Side-chain replacements in a nanobody against a Pseudonocardiaceae protein

The target was an endonuclease/exonuclease/phosphatase family protein from Pseudonocardiaceae, possibly a single domain of it.

Target sequence: ARMVTWVRFADRRTGAELVVLNTHFDDQSDNARLRSAQLVRDRINGFTPGLAVVLTGDFNAPAERSATYDTLVTGAGLTDSWLAAAHRRTPRYTTWHDYRPLRENGRRIDWILTRGPVTVRAAAINTFTRDGQFPSDHLPVQALITVG

Starting nanobody, numbered sequentially along the chain: QVQLQESGGGLVQAGGSLRLSCAASERTFSIGTMGWFRQGPGKEREFAAAIIWSVGITYYADSVKGRFTISRDNDKNTVYLQMNSLKPDDTAVYYCAATRDIILGINGFPDFFDYWGQGTQVTVSS

Modelled complex:
């Protein structure tokens, strides 16, 4: 079981409120991941309707094809930023590469999900290296958003 | 448009500290994210730190975590990079960057930044 952290912010440009949640789901148990998704869903469904919400993390489950994903997307009304983005700046890389050659169109287990008045202008799965080496066995997922 | 002016670079001995500043020409309510990139001799420009100006969330490259701190001064339209425990490998031109949008999950993506300063040199001697 992993902790979910969250903080409520006010966007000083617009006065709109934004809640950002960050989490890391269990890497070994489908049941633990599903329980975590259910807790996060219930937390998000307790927020005021219309509040901008961003949920990010390593979910250790494939986007679009897992109970974990369905619990969050359907159950909490979240939007998958990769799918919603107006522009995708990179190929759809598999986000866990384990320091091996990059693969496309495989599992995305790292996601940015949004709810409320959030427009996703761009998304990327970043392949940055330093001196030819990746800093992590996961590629960072990124989104460019407007709130309001 | 938005103009960015860096200051505070210079020569410092290893183990020392410097504080970089970046003043933006527009008020903070028009800028969503500001950050710092750096380019060492013979190297590619790389991400160092960013702050989502409008909400205060910060991000750091692994190579600078624990040593660098990004902060903002809303009244002065200025972002700061406090650099402590400097190493010769930190020698680089440091560039301030900004965009009007919120960037989530930042690490190493200069393409999301629309505005760039001219850079300030930081040199760390052994």
């Amino acid at each position: 079981a992993r902790m979910v952290t969250w903080v409520r912010f006010a966007d000083r440009r617009t006065g709109a409120e934004l809640v950002v949640l960050n989490t890391h789901f269990d890497d070994q148990s489908d049941n633990a991941r599903l329980r975590s998704a259910q807790l996060v869903r219930d937390r998000i469904n307790g927020f005021t309707p219309g509040l901008a919400v961003v949920l990010t993390g390593d979910f250790n489950a494939p986007a679009e094809r897992s109970a974990t994903y369905d619990t969050l997307v359907t159950g909490a009304g979240l939007t998958d930023s990769w799918l919603a983005a107006a522009h995708r700046r990179t190929p759809r890389y598999t986000t866990w590469h384990d320091y091996r050659p990059l693969r496309e169109n495989g599992r995305r287990i790292d996601w940015i999900l949004t709810r409320g008045p959030v427009t996703v202008r761009a998304a990327a799965i970043n392949t940055f290296t330093r001196d030819g080496q990746f800093p992590s066995d996961h590629l960072p997922v990124q989104a460019l958003i407007t709130v309001g | 448009q938005v103009q960015l002016q860096e200051s505070g670079g210079g020569l410092v001995q290893a183990g020392g500290s410097l504080r970089l500043s970046c003043a933006a020409s527009e008020r903070t309510f028009s800028i969503g994210t500001m950050g710092w990139f750096r380019q060492g001799p013979g190297k590619e420009r790389e991400f160092a730190a960013a702050i989502i100006w409008s909400v205060g969330i910060t991000y750091y490259a692994d190579s600078v975590k624990g040593r660098f701190t990004i902060s903002r001064d809303n009244d002065k339209n200025t972002v700061y990079l406090q650099m402590n425990s400097l190493k010769p490998d930190d020698t680089a031109v440091y560039y301030c960057a900004a965009t009007r949008d919120i960037i989530l999950g930042i690490n190493g993506f200069p393409d999301f930044f629309d505005y760039w300063g001219q850079g300030t040199q930081v040199t760390v001697s052994s």

All structures and outcomes described here are a structural model's predictions, and none was verified by measurement.

Trial 1. V55R+N107A+F109S changed one CDR2 and two CDR3 residues. The binder's Val55 had packed against target Phe9 and Asp11, Asn107 had made backbone hydrogen bonds to target Asn126 and Gln142, and Phe109 had rested on target Thr90, Ala124, Asn126 and Gln142. The variant was predicted to bind far worse and was dropped. The model could not place it reliably. Losing two nonpolar contacts and a polar side chain together probably cost too much, though no single replacement could be blamed.

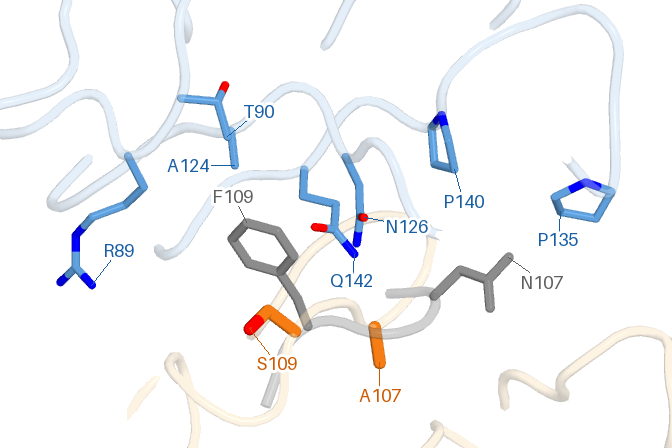
F109S+N107A near target Thr90, Ala124, Asn126 and Gln142, with the variant laid onto the earlier pose (old side chains gray, new ones orange, target residues blue). Here and below, any dashes link polar atoms that lie close in one sampled model; the text goes by what most predictions agree on, which may be fewer bonds.

Trial 2. S54Y replaced a CDR2 serine that touched target Asp11 and Arg13 and shared a backbone hydrogen bond with target Arg12. The verdict was reduced predicted binding, so serine stayed. Tyr54 touched only Asp11, suggesting that the bulky ring kept the loop from approaching closely.

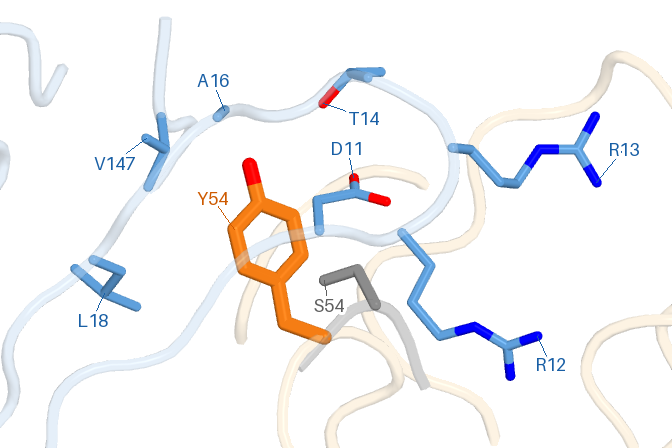
S54Y beside target Asp11, Arg12 and Arg13.

Trial 3. N107L exchanged the CDR3 asparagine bonded to target Asn126 and Gln142 for a nonpolar residue of similar size. Following this replacement, the binder was expected to bind more weakly, and it was set aside. No dependable pose emerged. The polar amide may have supported a loop shape that leucine could not.

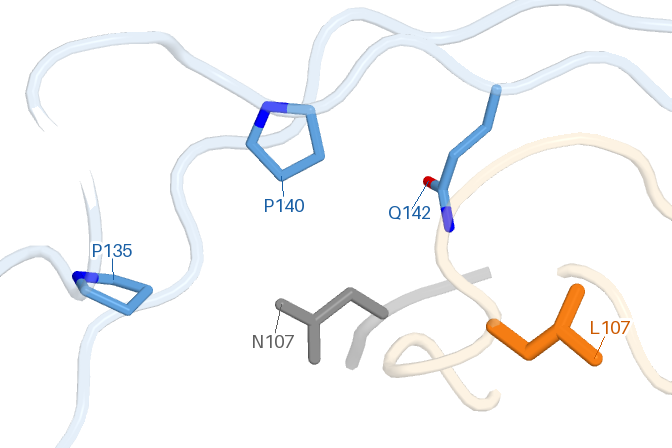
N107L near target Pro135, Pro140 and Gln142.

Trial 4. F112W enlarged a CDR3 ring that lay on target Ala122 and Leu144. This variant bound better in the model and became the best design so far. Trp112 kept both contacts and also reached target Arg89, Ala124, Gln142 and Ala143, while binder Asp111 gained a salt bridge to Arg89. The small alanines probably left room for the broad indole to cover two strands, outweighing some lost CDR2 packing.

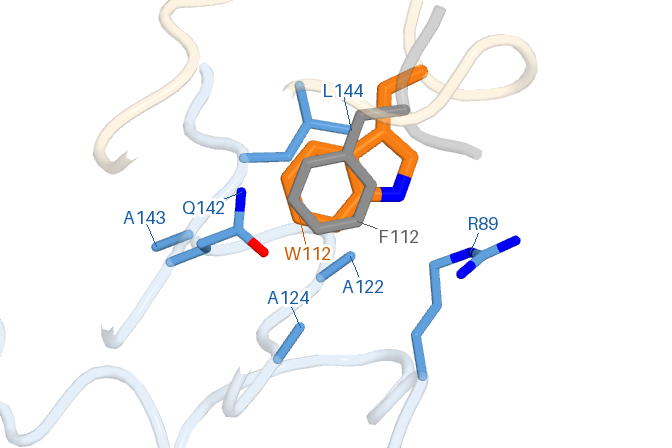
F112W among target Arg89, Ala122, Ala124 and Leu144.

Trial 5. D101E lengthened a CDR3 acid that formed a salt bridge with target Arg121, hydrogen-bonded to target Thr146 and touched target Leu144 and Ile145. The verdict was improved predicted binding, and the replacement was carried forward. Glu101 kept the salt bridge and packed against Arg121, Leu144 and Thr146. Its extra methylene may have eased the charge pairing. Framework residues also gained contacts with target Phe128 and Arg130.

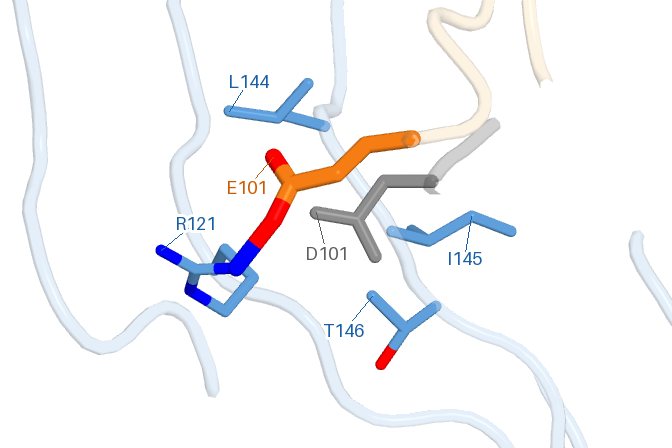
D101E beside target Arg121, Leu144, Ile145 and Thr146.

Trial 6. L104H replaced a CDR3 leucine that nestled against target Val54, Ile112 and Ile145 and paired its backbone with target Ala143. Following the change, modelled binding was far weaker, so it was rejected. The binding pose was uncertain. A polar imidazole was probably a poor match for this aliphatic pocket.

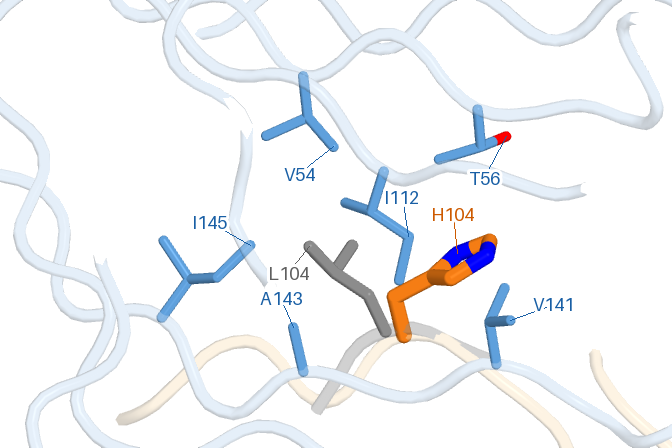
L104H among target Val54, Ile112, Ala143 and Ile145.

Trial 7. F29E+L104I+I106N altered the same leucine, a CDR1 phenylalanine with no stable target contact, and a CDR3 isoleucine with a backbone hydrogen bond to target Gln142. The variant was predicted to bind better, and all three replacements were kept. Ile104 and Asn106 preserved their predecessors' contacts, and Glu29 only grazed target Arg13. These contacts did not explain the gain or single out its source.

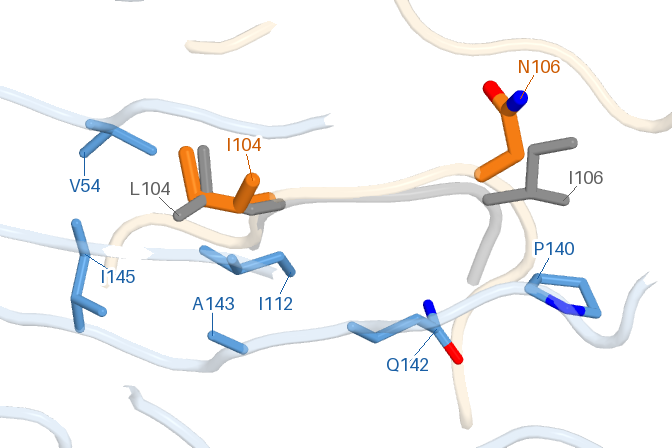
L104I+I106N near target Val54, Ile112, Gln142 and Ile145.

Trial 8. F109I+W112F shrank two CDR3 side chains. Phe109 had touched target Arg89, Ala124 and Asn126, and Trp112 had spanned the neighboring alanine-rich surface. The verdict was reduced computed binding, and both original rings stayed. Ile109 reached only Asn126, while Phe112 kept most contacts but lost Ala124. Together the smaller residues probably left this surface too thinly covered.

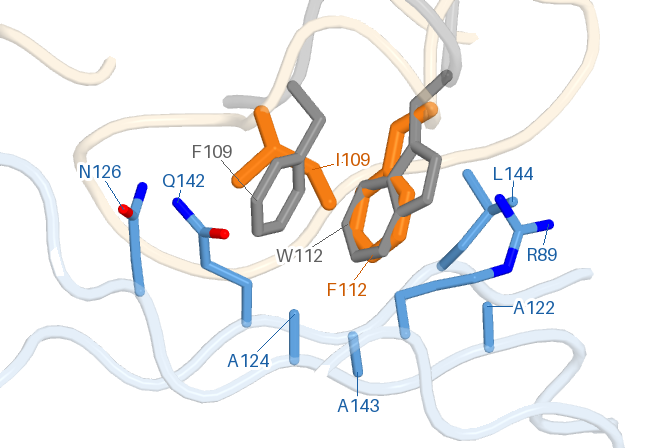
F109I+W112F near target Arg89, Ala124, Asn126 and Leu144.

Trial 9. I102Y+G105H put rings at two CDR3 positions. Ile102 had packed on target Ile145 and paired with its backbone, and Gly105 had brushed target Val141 and Gln142. Following these replacements, the binder was predicted to bind far more weakly, and neither was kept. Yet Tyr102 added a hydrogen bond to target Asp11 and packing on target Leu18 and Val147, while His105 bonded to the Val141 backbone. Binder Glu101 lost its packing on target Arg121, but the contacts did not account for so large a loss.

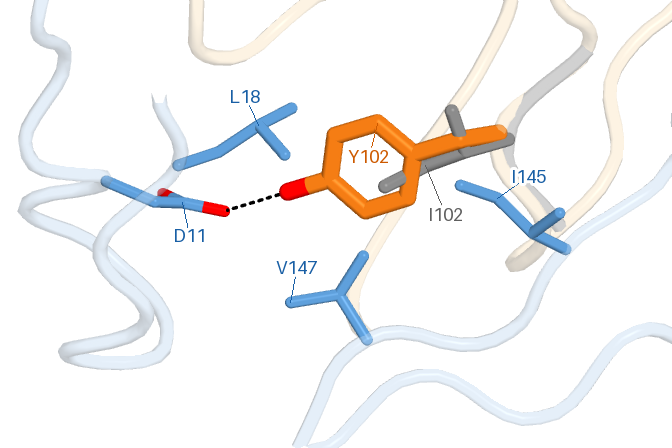
I102Y beside target Asp11, Leu18, Ile145 and Val147.

Trial 10. W53Q+T99V changed a CDR2 and a CDR3 residue, neither in lasting contact with the target. The modelled variant bound better and became the best design so far. The new side chains also stayed clear of the target. Binder Glu101 gained packing on target Ile145, and binder Lys43 lost a salt bridge to target Asp131. Any benefit was probably indirect, perhaps through loop shape.

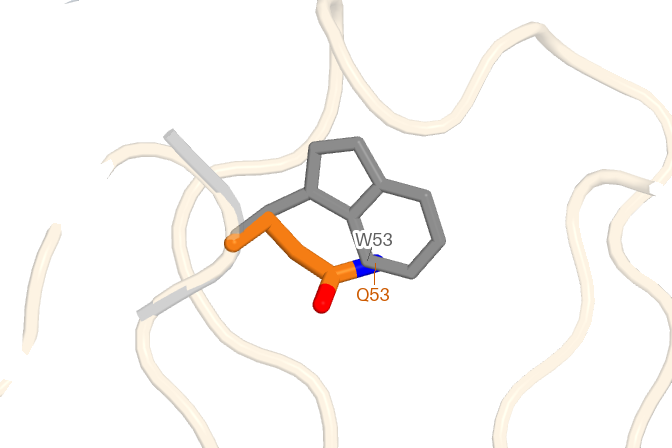
W53Q, with no target residue close enough to be drawn.

Trial 11. I104F+W112F replaced the binder's isoleucine in the pocket of target Val54, Ile112 and Ile145, along with its tryptophan over target Ala122 to Ala124. The verdict was reduced predicted binding, and the pair was discarded. Phe104 touched target Val20 instead of Ile112, Phe112 lost target Ala143, and binder Asp111 lost its salt bridge to target Arg89. A rigid ring may have fitted the pocket less well, although its effect was not isolated.

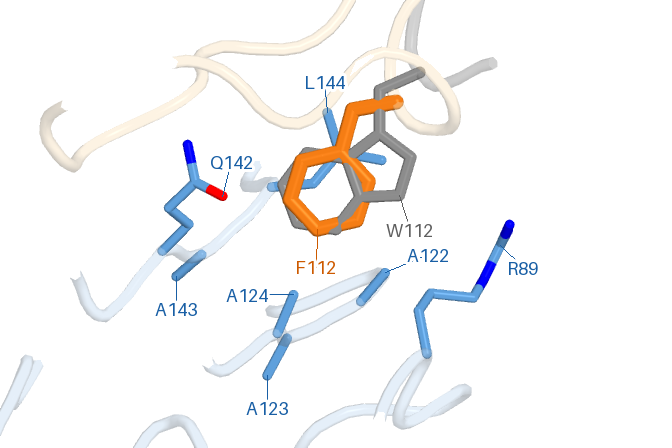
W112F beside target Arg89, Ala122, Ala124 and Leu144.

Trial 12. I104M+G108H+W112F changed those same two residues and CDR3 Gly108, which lightly touched target Gln142. Following this combination, the binder was expected to bind about as strongly as before, so the best design so far stood. Met104 also traded target Ile112 for Val20, His108 skimmed target Asn126 and Gln142, and Phe112 kept all the tryptophan's partners. Flexible methionine may have suited the pocket better than phenylalanine, or His108 may have offset a loss.

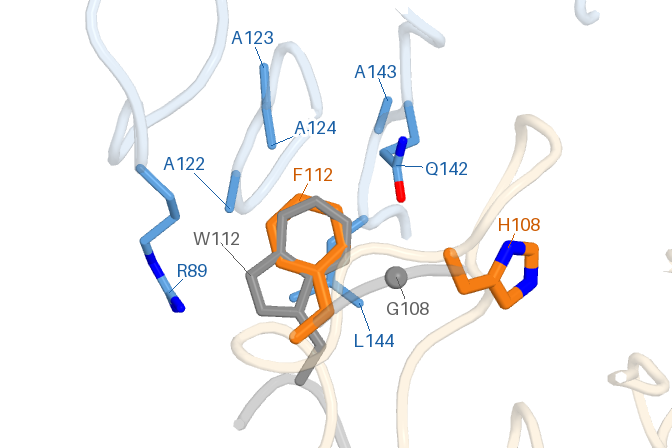
G108H+W112F near target Arg89, Ala122, Gln142 and Leu144.

Trial 13. N107V replaced the CDR3 asparagine, which by then made only faint contact with target Gln142. The variant bound far worse in the prediction and was rejected. Val107 had no stable target contact, and framework Glu46 lost its packing on target Phe128. Such a large cost from a marginal contact again suggested that asparagine helped shape the loop.

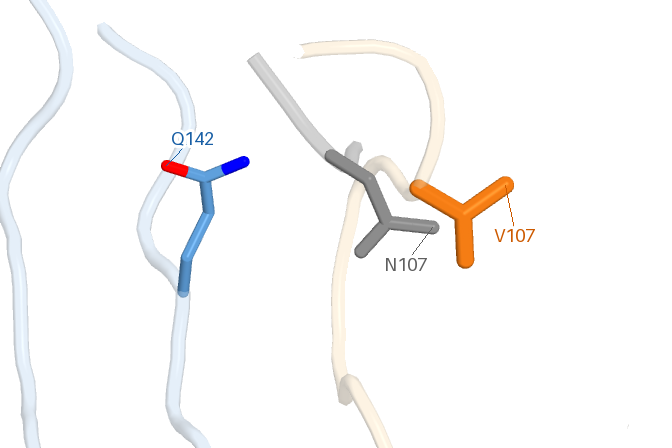
N107V near target Gln142.

Trial 14. I102E+G105N introduced polar side chains in place of the binder's isoleucine on target Ile145 and its glycine beside target Val141 and Gln142. The verdict was greatly reduced predicted binding, and neither replacement was retained. The model found no trustworthy pose. A charge against Ile145 may have been costly, or the loop may have needed glycine's flexibility.

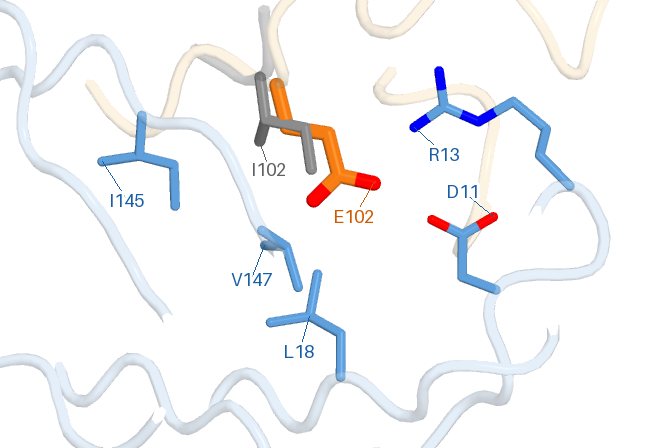
I102E near target Asp11, Leu18 and Ile145, with the variant laid onto the earlier pose.

Trial 15. N106Q+D111K+W112I changed three CDR3 residues: the asparagine bonded to target Gln142, the aspartate paired with target Arg89, and the tryptophan covering the alanine-rich surface. Following these replacements, computed binding was far weaker, and the variant was dropped. The pose shifted, with Gln106 bonding to target Asn22, Gly57 and Val141. Lys111 made no salt bridge, and the binder's Ile112 lost the alanines. Charge reversal near Arg89 and loss of the ring probably both contributed.

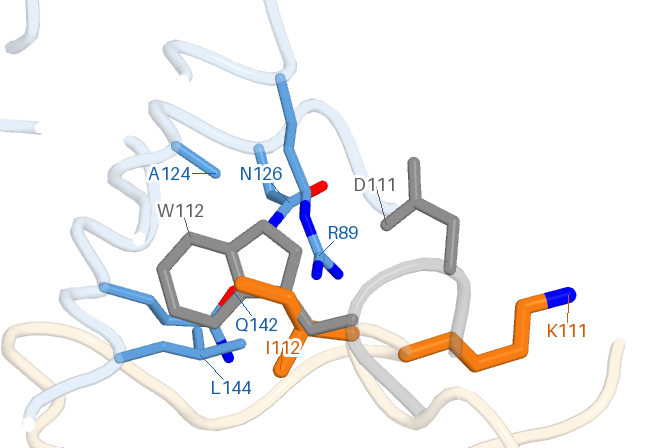
D111K+W112I near target Arg89, Asn126, Gln142 and Leu144, with the old binder laid onto the new pose.

The best design overall came from trial 10 and carried F29E+W53Q+T99V+D101E+L104I+I106N+F112W. It was predicted to bind far better than the starting nanobody, with a confidently modelled interface.

Final sequence: QVQLQESGGGLVQAGGSLRLSCAASERTESIGTMGWFRQGPGKEREFAAAIIQSVGITYYADSVKGRFTISRDNDKNTVYLQMNSLKPDDTAVYYCAAVREIIIGNNGFPDWFDYWGQGTQVTVSS

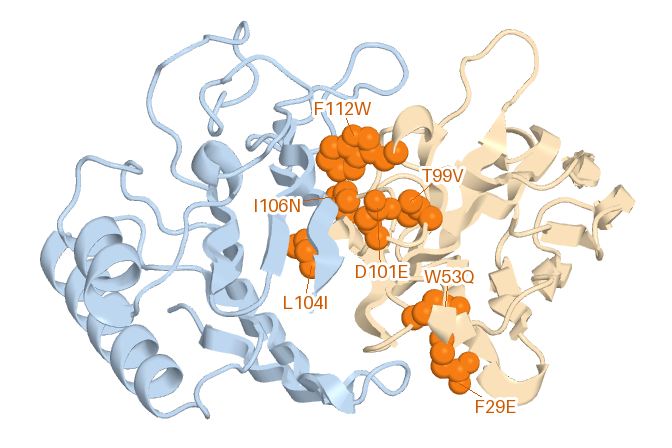
The whole final complex, with the target pale blue, the binder pale orange and side chains that differ from the start as orange spheres.

The predictions favored a CDR3 running along the target strand from Gln142 to Thr146, with binder residues 102 and 104 pairing with its backbone. They favored isoleucine at 102 against target Ile145, and an aliphatic residue at 104 in the pocket of target Val54, Ile112 and Ile145. Aromatic rings suited binder positions 109 and 112, especially tryptophan at 112 over target Ala122 to Ala124 and Leu144. Acids complemented the target's arginines, with binder Glu101 facing Arg121, Asp111 facing Arg89, and framework Glu46 and Asp89 facing Arg130. In CDR2, Val55 and Ile57 added nonpolar packing on target Phe9, Leu18 and Val20.

On the binder, the predictions argued against tyrosine at 54, histidine at 104 and nonpolar replacements for Asn107. Changing Ile102 and Gly105 together, or combining a positive charge at 111 with a smaller residue at 112, was also disfavored, though those effects were never separated.